Biochemist: The target is flagellar protein FliT from Opitutae: MSASKFSRFLEFLELHENLLHAETQAIAAKHLDTIESLIEAKQENLNFLLEAKEELKSNPRDDQRADELIEKILELQDRNTKSFSKLYQDKALEKKGRGREQLSQDKRLKRAYLG

The starting minibinder is: MEFEFKVIEIKDENGKKRYILSVVDEKNNVIYSSKGLLTKEELVKELQEQSKKYKPPGGPEIEKYILEAL

Computed backbone of the complex, before any changes:
Amino acid sequence: MSASKFSRFLEFLELHENLLHAETQAIAAKHLDTIESLIEAKQENLNFLLEAKEELKSNPRDDQRADELIEKILELQDRNTKSFSKLYQDKALEKKGRGREQLSQDKRLKRAYLG
Amino acid sequence: MEFEFKVIEIKDENGKKRYILSVVDEKNNVIYSSKGLLTKEELVKELQEQSKKYKPPGGPEIEKYILEAL
């Protein structure tokens, strides 16, 4: 029995929400490697969402569950952006002794969240 | 090699939002720029297409454009 295309779209939405919850926890824990991995996973999942949406016959926003998930995802993303901005301003990220690779990671994370 | 996507939002004479997508390299050289002013749907298409070439750009602002278009 094949899964419906809409069910697959919902599965990607639920995965995205879970990635955002994990990101919230990683930011709170100041685990920069984990944050960067979650950014990459979110980017990959966004591509899957776009592909799954193109296969749908209807606007997913017409479904109450999908609409509520998308709105929650947008809220979580805004909250994580604000939380990361605060983490970046924390002097712990500016401490001496950070190597060249960690400075490159800081630049990548700054670019990802602060544009 | 790391790339960055930059989105410039412009209001036209009628107040409608239009967009330009640029891809820059690590030295801030513009290596790709969309042609003309894009609608939001066209921007999302360009983001999807260019991300296949330049690896995902990341960033909550870029992700927001895609999520809002779902």

All structures and binding outcomes here are model predictions, and experiments might show something different.

Does binding rise after Pro56Ala/Glu68Asp/Leu70Tyr in the binder?

Structural biologist: Binder Pro56 grazes target Gln43, Glu68 rests on target Leu74, and Leu70 meets target Phe9 and Leu49 while its backbone hydrogen-bonds to target Lys53. No, predicted binding falls. The variant has no reliable placement, so contacts cannot explain why. The starting design remains our reference, the best so far.

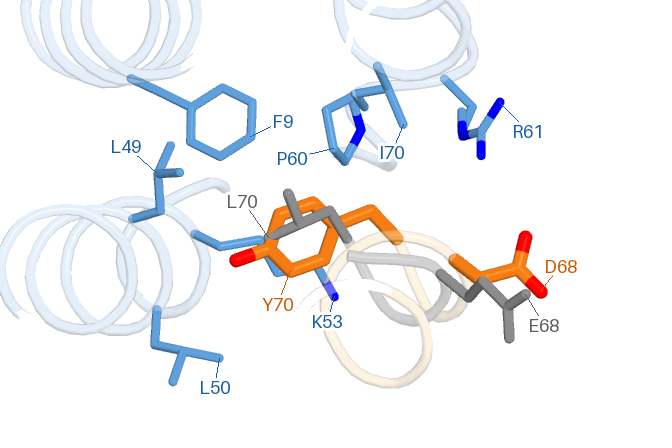
Leu70Tyr and Glu68Asp near target Phe9, Leu49 and Lys53, with old side chains gray, new ones orange and target residues blue. Throughout, dashed lines are the polar contacts of just the one model drawn; the discussion ignores those that don't recur across predictions.

Biochemist: Rank Glu2Phe/Val44Lys/Lys64Tyr against the reference: which binds more strongly?

Structural biologist: Binder Glu2 forms salt bridges with target Arg108 and Arg111. Val44 brushes target Leu50, and Lys64 skims target Leu74 and Gln77. The reference is predicted to bind more strongly. Losing the salt bridges may matter, but the variant's binding geometry is uncertain.

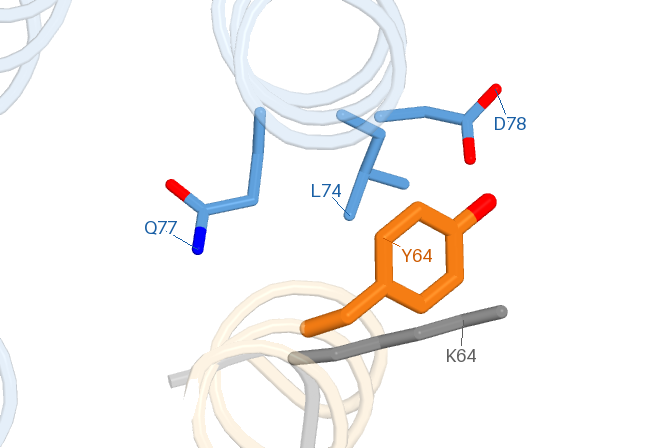
Lys64Tyr beside target Leu74, Gln77 and Asp78.

Biochemist: Does Glu4Tyr/Glu63Lys/Leu67Met give better affinity than the reference?

Structural biologist: Binder Glu4 and Glu63 form salt bridges with target Arg111 and Lys42, respectively, while Leu67 nestles against target Leu46, Ile73 and Leu74. No, computed affinity is poorer. No dependable arrangement emerges, so repulsion between the new lysine and target Lys42 is only a possibility.

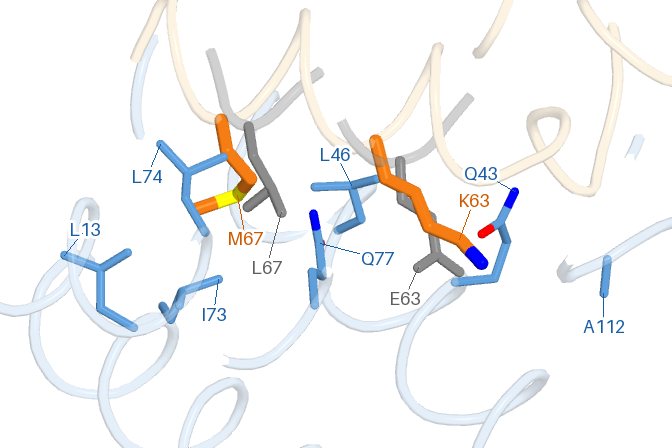
Leu67Met and Glu63Lys near target Leu46, Ile73, Leu74 and Gln77.

Biochemist: Would Glu2Arg/Gly59Leu/Leu67Glu be a step backward?

Structural biologist: Binder Glu2 pairs with the target arginines, Gly59 shares a backbone hydrogen bond with target Ala112, and Leu67 covers the hydrophobic patch around target Leu46. Yes, modelled binding worsens. The new contacts are unclear, though arginine facing arginines and a charge on a greasy surface could both be costly.

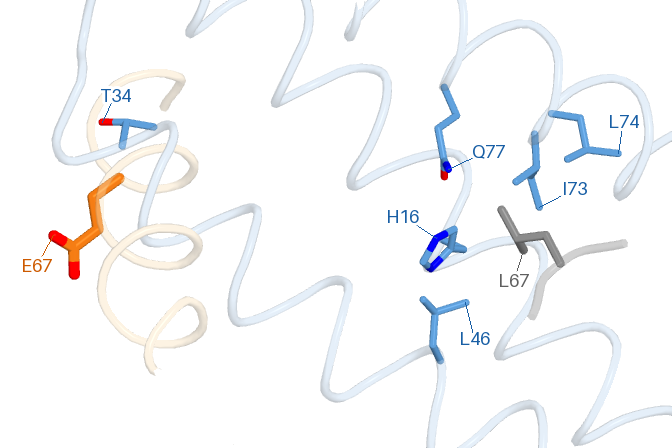
Leu67Glu, laid onto the reference's pose, near target Leu46, Ile73 and Leu74.

Biochemist: Determine whether binding rises after Pro60Asp/Leu70Val.

Structural biologist: Pro60, in the binder's second helix, lies against target Thr81, Ala112 and Tyr113, its backbone hydrogen-bonded to target Gln77. The terminal Leu70 touches target Phe9 and Leu49. No, it falls in the prediction. Valine may lack leucine's reach, but without a trustworthy complex neither mutation can be blamed.

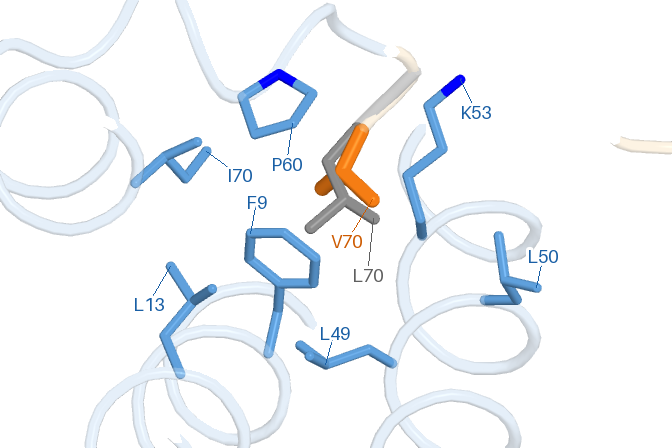
Leu70Val near target Phe9, Leu49 and Lys53.

Biochemist: Which binds more strongly, Glu4Phe/Pro57Leu or the reference?

Structural biologist: Glu4, on the binder's first strand, pairs with target Arg111, and loop residue Pro57 hardly reaches target Gln43. The variant is predicted to be far stronger and becomes the reference. Phe4 lies against target Arg111 without the salt bridge, and Leu57 reaches target Ile39, Arg108 and Ala112. Binder Gln48 and Glu63 gain hydrogen bonds to target Glu54 and His16, respectively. Added nonpolar packing probably helps, though the two mutations' shares cannot be separated.

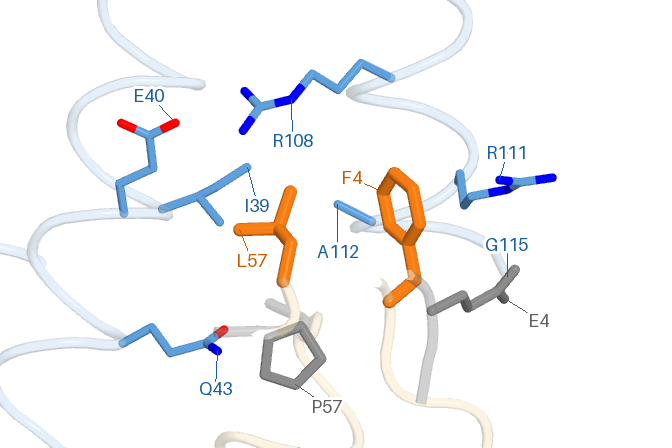
Pro57Leu and Glu4Phe with target Ile39, Arg108, Arg111 and Ala112.

Biochemist: Does Leu67Val/Glu68Leu/Leu70Met improve affinity over this reference?

Structural biologist: Binder Leu67 contacts target Leu46, Ile73, Leu74 and Gln77, Glu68 leans on target Leu74, and Leu70 sits against target Phe9 and Leu49. No, expected affinity is far poorer. Val67 loses target Leu46 and Gln77, while Leu68 keeps its neighbor. Met70 spreads further but loses the backbone hydrogen bond to target Lys53, and bonds to target Glu54 and Gln77 also disappear. Short, branched valine may seat the helix poorly.

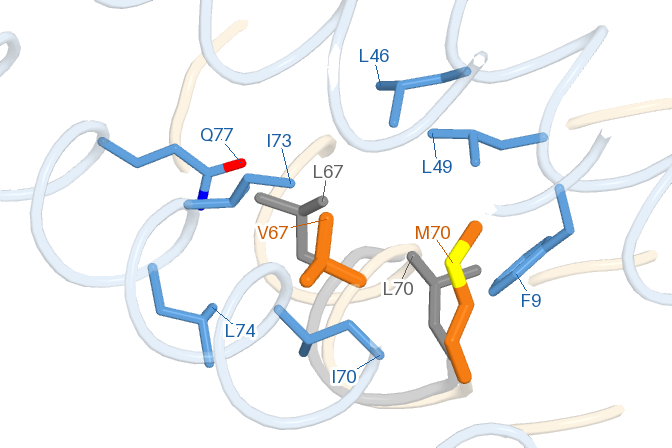
Leu70Met and Leu67Val among target Phe9, Leu46, Leu49 and Ile73.

Biochemist: Would Glu2Asp/Phe4Ile/Asn28Arg set the binder back?

Structural biologist: Binder Glu2 now pairs with target Arg108, while Phe4 rests on target Arg111, which loop residue Asn28 only brushes. Yes, predicted binding worsens greatly. Asp2 switches its salt bridge to target Arg111, Ile4 still touches that arginine, and Arg28 finds no lasting partner. Hydrogen bonds to target Gln43 and Glu54 vanish. A flat ring may suit arginine better than isoleucine does, but that change isn't isolated.

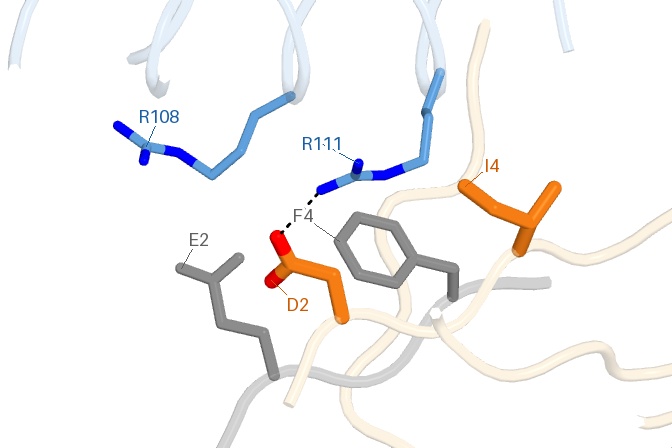
Glu2Asp and Phe4Ile beside target Arg108 and Arg111.

Biochemist: Does binding rise after Ser33Gln/Gly58Ile/Pro60Ser?

Structural biologist: Binder Ser33, on the third strand, has no stable target contact. The Gly58 and Pro60 backbones hydrogen-bond to target Gln43 and Gln77, respectively, and Pro60 touches target Thr81 and Tyr113. Yes, computed binding rises, making this the reference. Those contacts survive, Ile58 adds packing against target Gln43, and Ser60 hydrogen-bonds to the backbone of target Ala112 and Tyr113. Gln33 stays uninvolved. Serine offers hydrogen-bond donors that proline lacks, which plausibly helps alongside the extra packing.

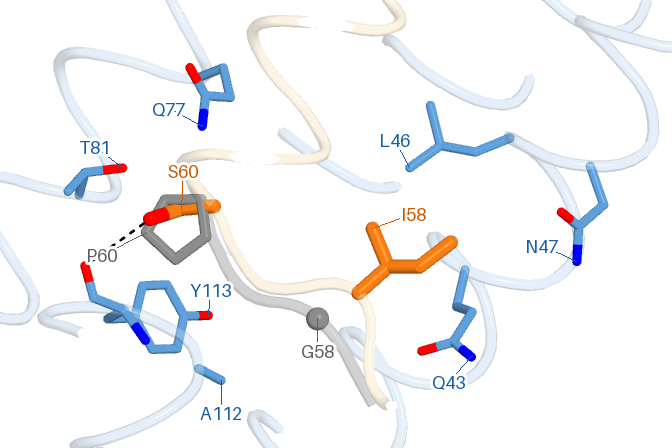
Pro60Ser and Gly58Ile with target Gln43, Gln77, Ala112 and Tyr113.

Biochemist: How does Glu49Arg/Gln50Met/Lys55Asn rank against the reference?

Structural biologist: Glu49 and Gln50, in the binder's first helix, have no steady target partners, and loop residue Lys55 skims target Gln43. The variant appears stronger in the prediction and takes over as reference. Asn55 hydrogen-bonds to target Gln43, while Arg49 and Met50 remain disengaged. The amide pairing is a plausible contributor, though indirect effects from the helix are possible.

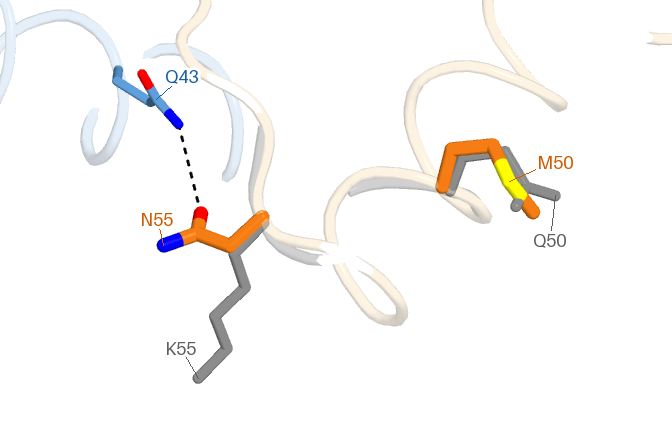
Lys55Asn and Gln50Met shown with target Gln43.

Biochemist: Does Val44Phe/Ile66Met give better affinity?

Structural biologist: Both binder residues rest on target Leu50, and Ile66 also meets target Leu46. No, modelled affinity is poorer. The replacements keep the same partners, and binder Leu70 adds contact with target Lys53, so the contacts don't explain the decline.

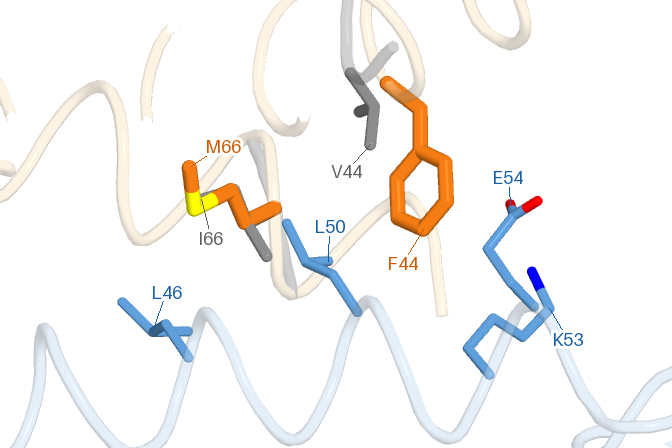
Ile66Met and Val44Phe near target Leu46 and Leu50.

Biochemist: Would Asn28Val/Ser60Gly be a step backward?

Structural biologist: Binder Asn28 now hydrogen-bonds to target Arg111. Ser60 touches target Thr81 and Tyr113, and its hydroxyl bonds to that tyrosine's backbone. Yes, binding is expected to worsen. Val28 loses its partner, and Gly60 keeps only the backbone bonds to target Gln77 and Ala112. Removing either polar side chain could be responsible.

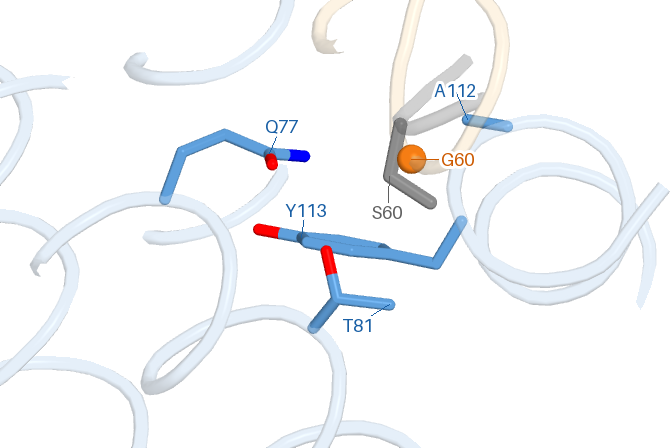
Ser60Gly with target Gln77, Thr81, Ala112 and Tyr113.

Biochemist: Determine whether binding rises after Val24Asp/Glu63Asn.

Structural biologist: Binder Val24, on the second strand, grazes target Arg111. Glu63 forms a salt bridge with target Lys42, hydrogen-bonds to target His16 and Gln77, and lies against target Leu46. No, predicted binding falls sharply. Asn63 retains some packing but none of those polar bonds, and Asp24 has no lasting contact. Binder Asn55 loses its hydrogen bond, and those of Ser60 rearrange. Asparagine probably lacks the reach and charge this site favors.

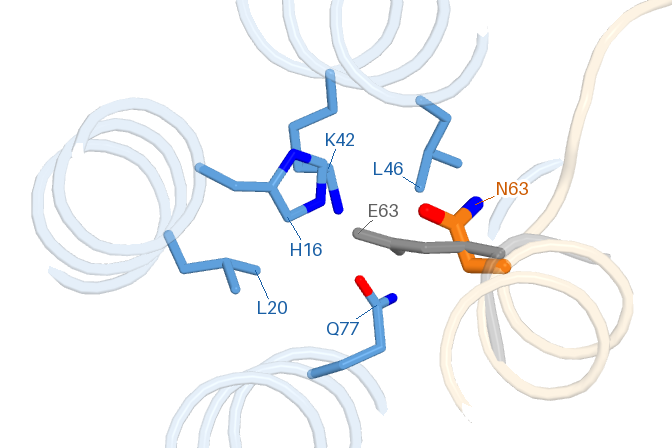
Glu63Asn among target His16, Lys42, Leu46 and Gln77.

Biochemist: Rank Glu2Asn/Ser51Tyr against the reference.

Structural biologist: Binder Glu2 pairs with target Arg108, and Ser51, in the first helix, just reaches target Asn47. The reference is computed to bind more strongly. Tyr51 settles against that asparagine, but Asn2 disengages, and binder Asn55 and Pro56 lose their hydrogen bonds to target Gln43. The lost salt bridge may matter, or the bulky ring may disturb the nearby loop.

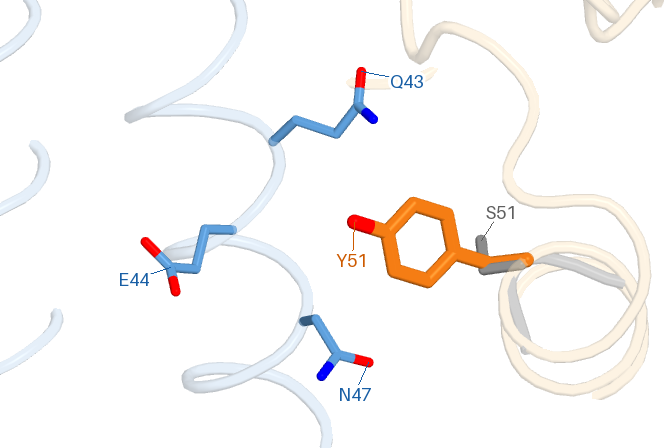
Ser51Tyr beside target Gln43, Glu44 and Asn47.

Biochemist: Does Glu63Leu/Glu68Lys offer better affinity than the reference?

Structural biologist: Binder Glu63 links target His16, Lys42 and Gln77, while Glu68 leans on target Leu74. No, predicted affinity is far poorer. Leu63 touches only target Gln77, Lys68 keeps its neighbor, and binder Asn55 again loses its bond. Leucine cannot sustain the polar network, a likely cause that fits the other replacements at position 63, although none comes alone.

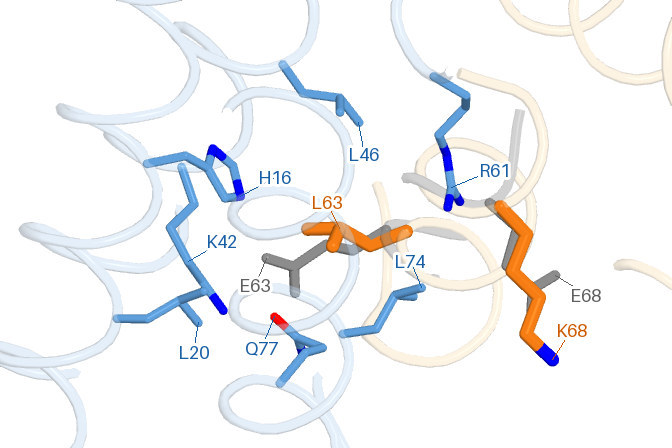
Glu63Leu and Glu68Lys with target His16, Lys42, Leu74 and Gln77.

Biochemist: Would Glu2Ala/Gln48Asn/Leu67Phe be a step backward?

Structural biologist: Binder Glu2 pairs with target Arg108, Gln48 touches target Leu50 and hydrogen-bonds to target Glu54, and Leu67 covers the patch around target Leu46. No, the prediction is more like standing still, so the reference stays. Phe67 extends to target Leu13, His16 and Leu49, and Asn48 keeps the hydrogen bond. However, Ala2 loses the salt bridge, and binder Ser60 and Glu63 each give up a hydrogen bond. Gains and losses may cancel.

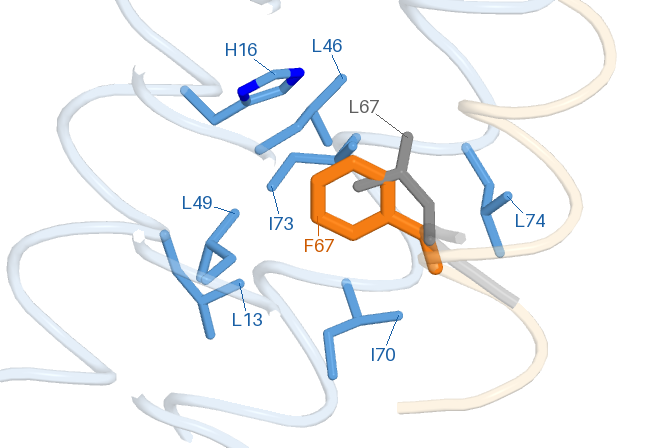
Leu67Phe among target Leu13, His16, Leu46, Leu49 and Ile73.

Biochemist: Which design is best overall?

Structural biologist: The one carrying Glu4Phe/Pro57Leu, Ser33Gln/Gly58Ile/Pro60Ser and Glu49Arg/Gln50Met/Lys55Asn. It has a confidently modelled interface and is predicted to bind far better than the start: MEFFFKVIEIKDENGKKRYILSVVDEKNNVIYQSKGLLTKEELVKELQRMSKKYNPLIGSEIEKYILEAL

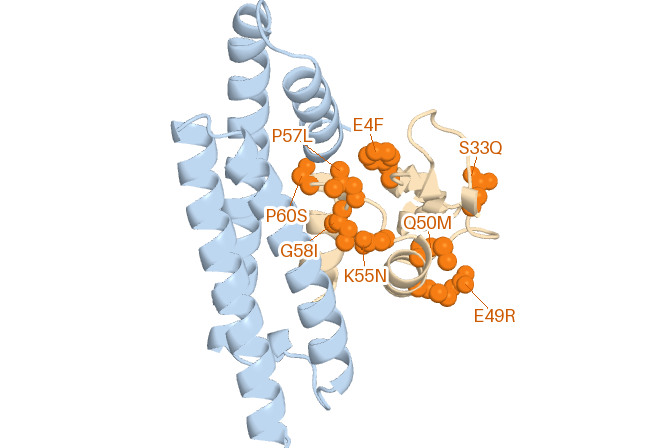
The final complex, with the target pale blue, the binder pale orange and side chains that differ from the start as orange spheres.

Biochemist: What does this target want from a binder?

Structural biologist: The predictions favor hydrophobic side chains at binder positions 66, 67 and 70, covering target Phe9, Leu46, Leu49, Leu50, Ile73 and Leu74. Beside them, binder Glu63 supplies a long, acidic partner for target His16, Lys42 and Gln77.

They also favor an amide at binder position 55 for target Gln43, nonpolar bulk at 57 and 58, and a small hydrogen-bond donor at 60 for the backbone of target Ala112 and Tyr113. An aromatic ring at binder position 4 and glutamate at 2 appear to suit target Arg111 and Arg108.

Because the mutations come in groups, these preferences are inferences. The predictions argue most against replacing Glu63, and also against shrinking or charging position 67 or stripping the hydroxyl from Ser60. Phenylalanine at 67 may be tolerated, but extra bulk offers no expected gain in variants that also lose the surrounding hydrogen bonds.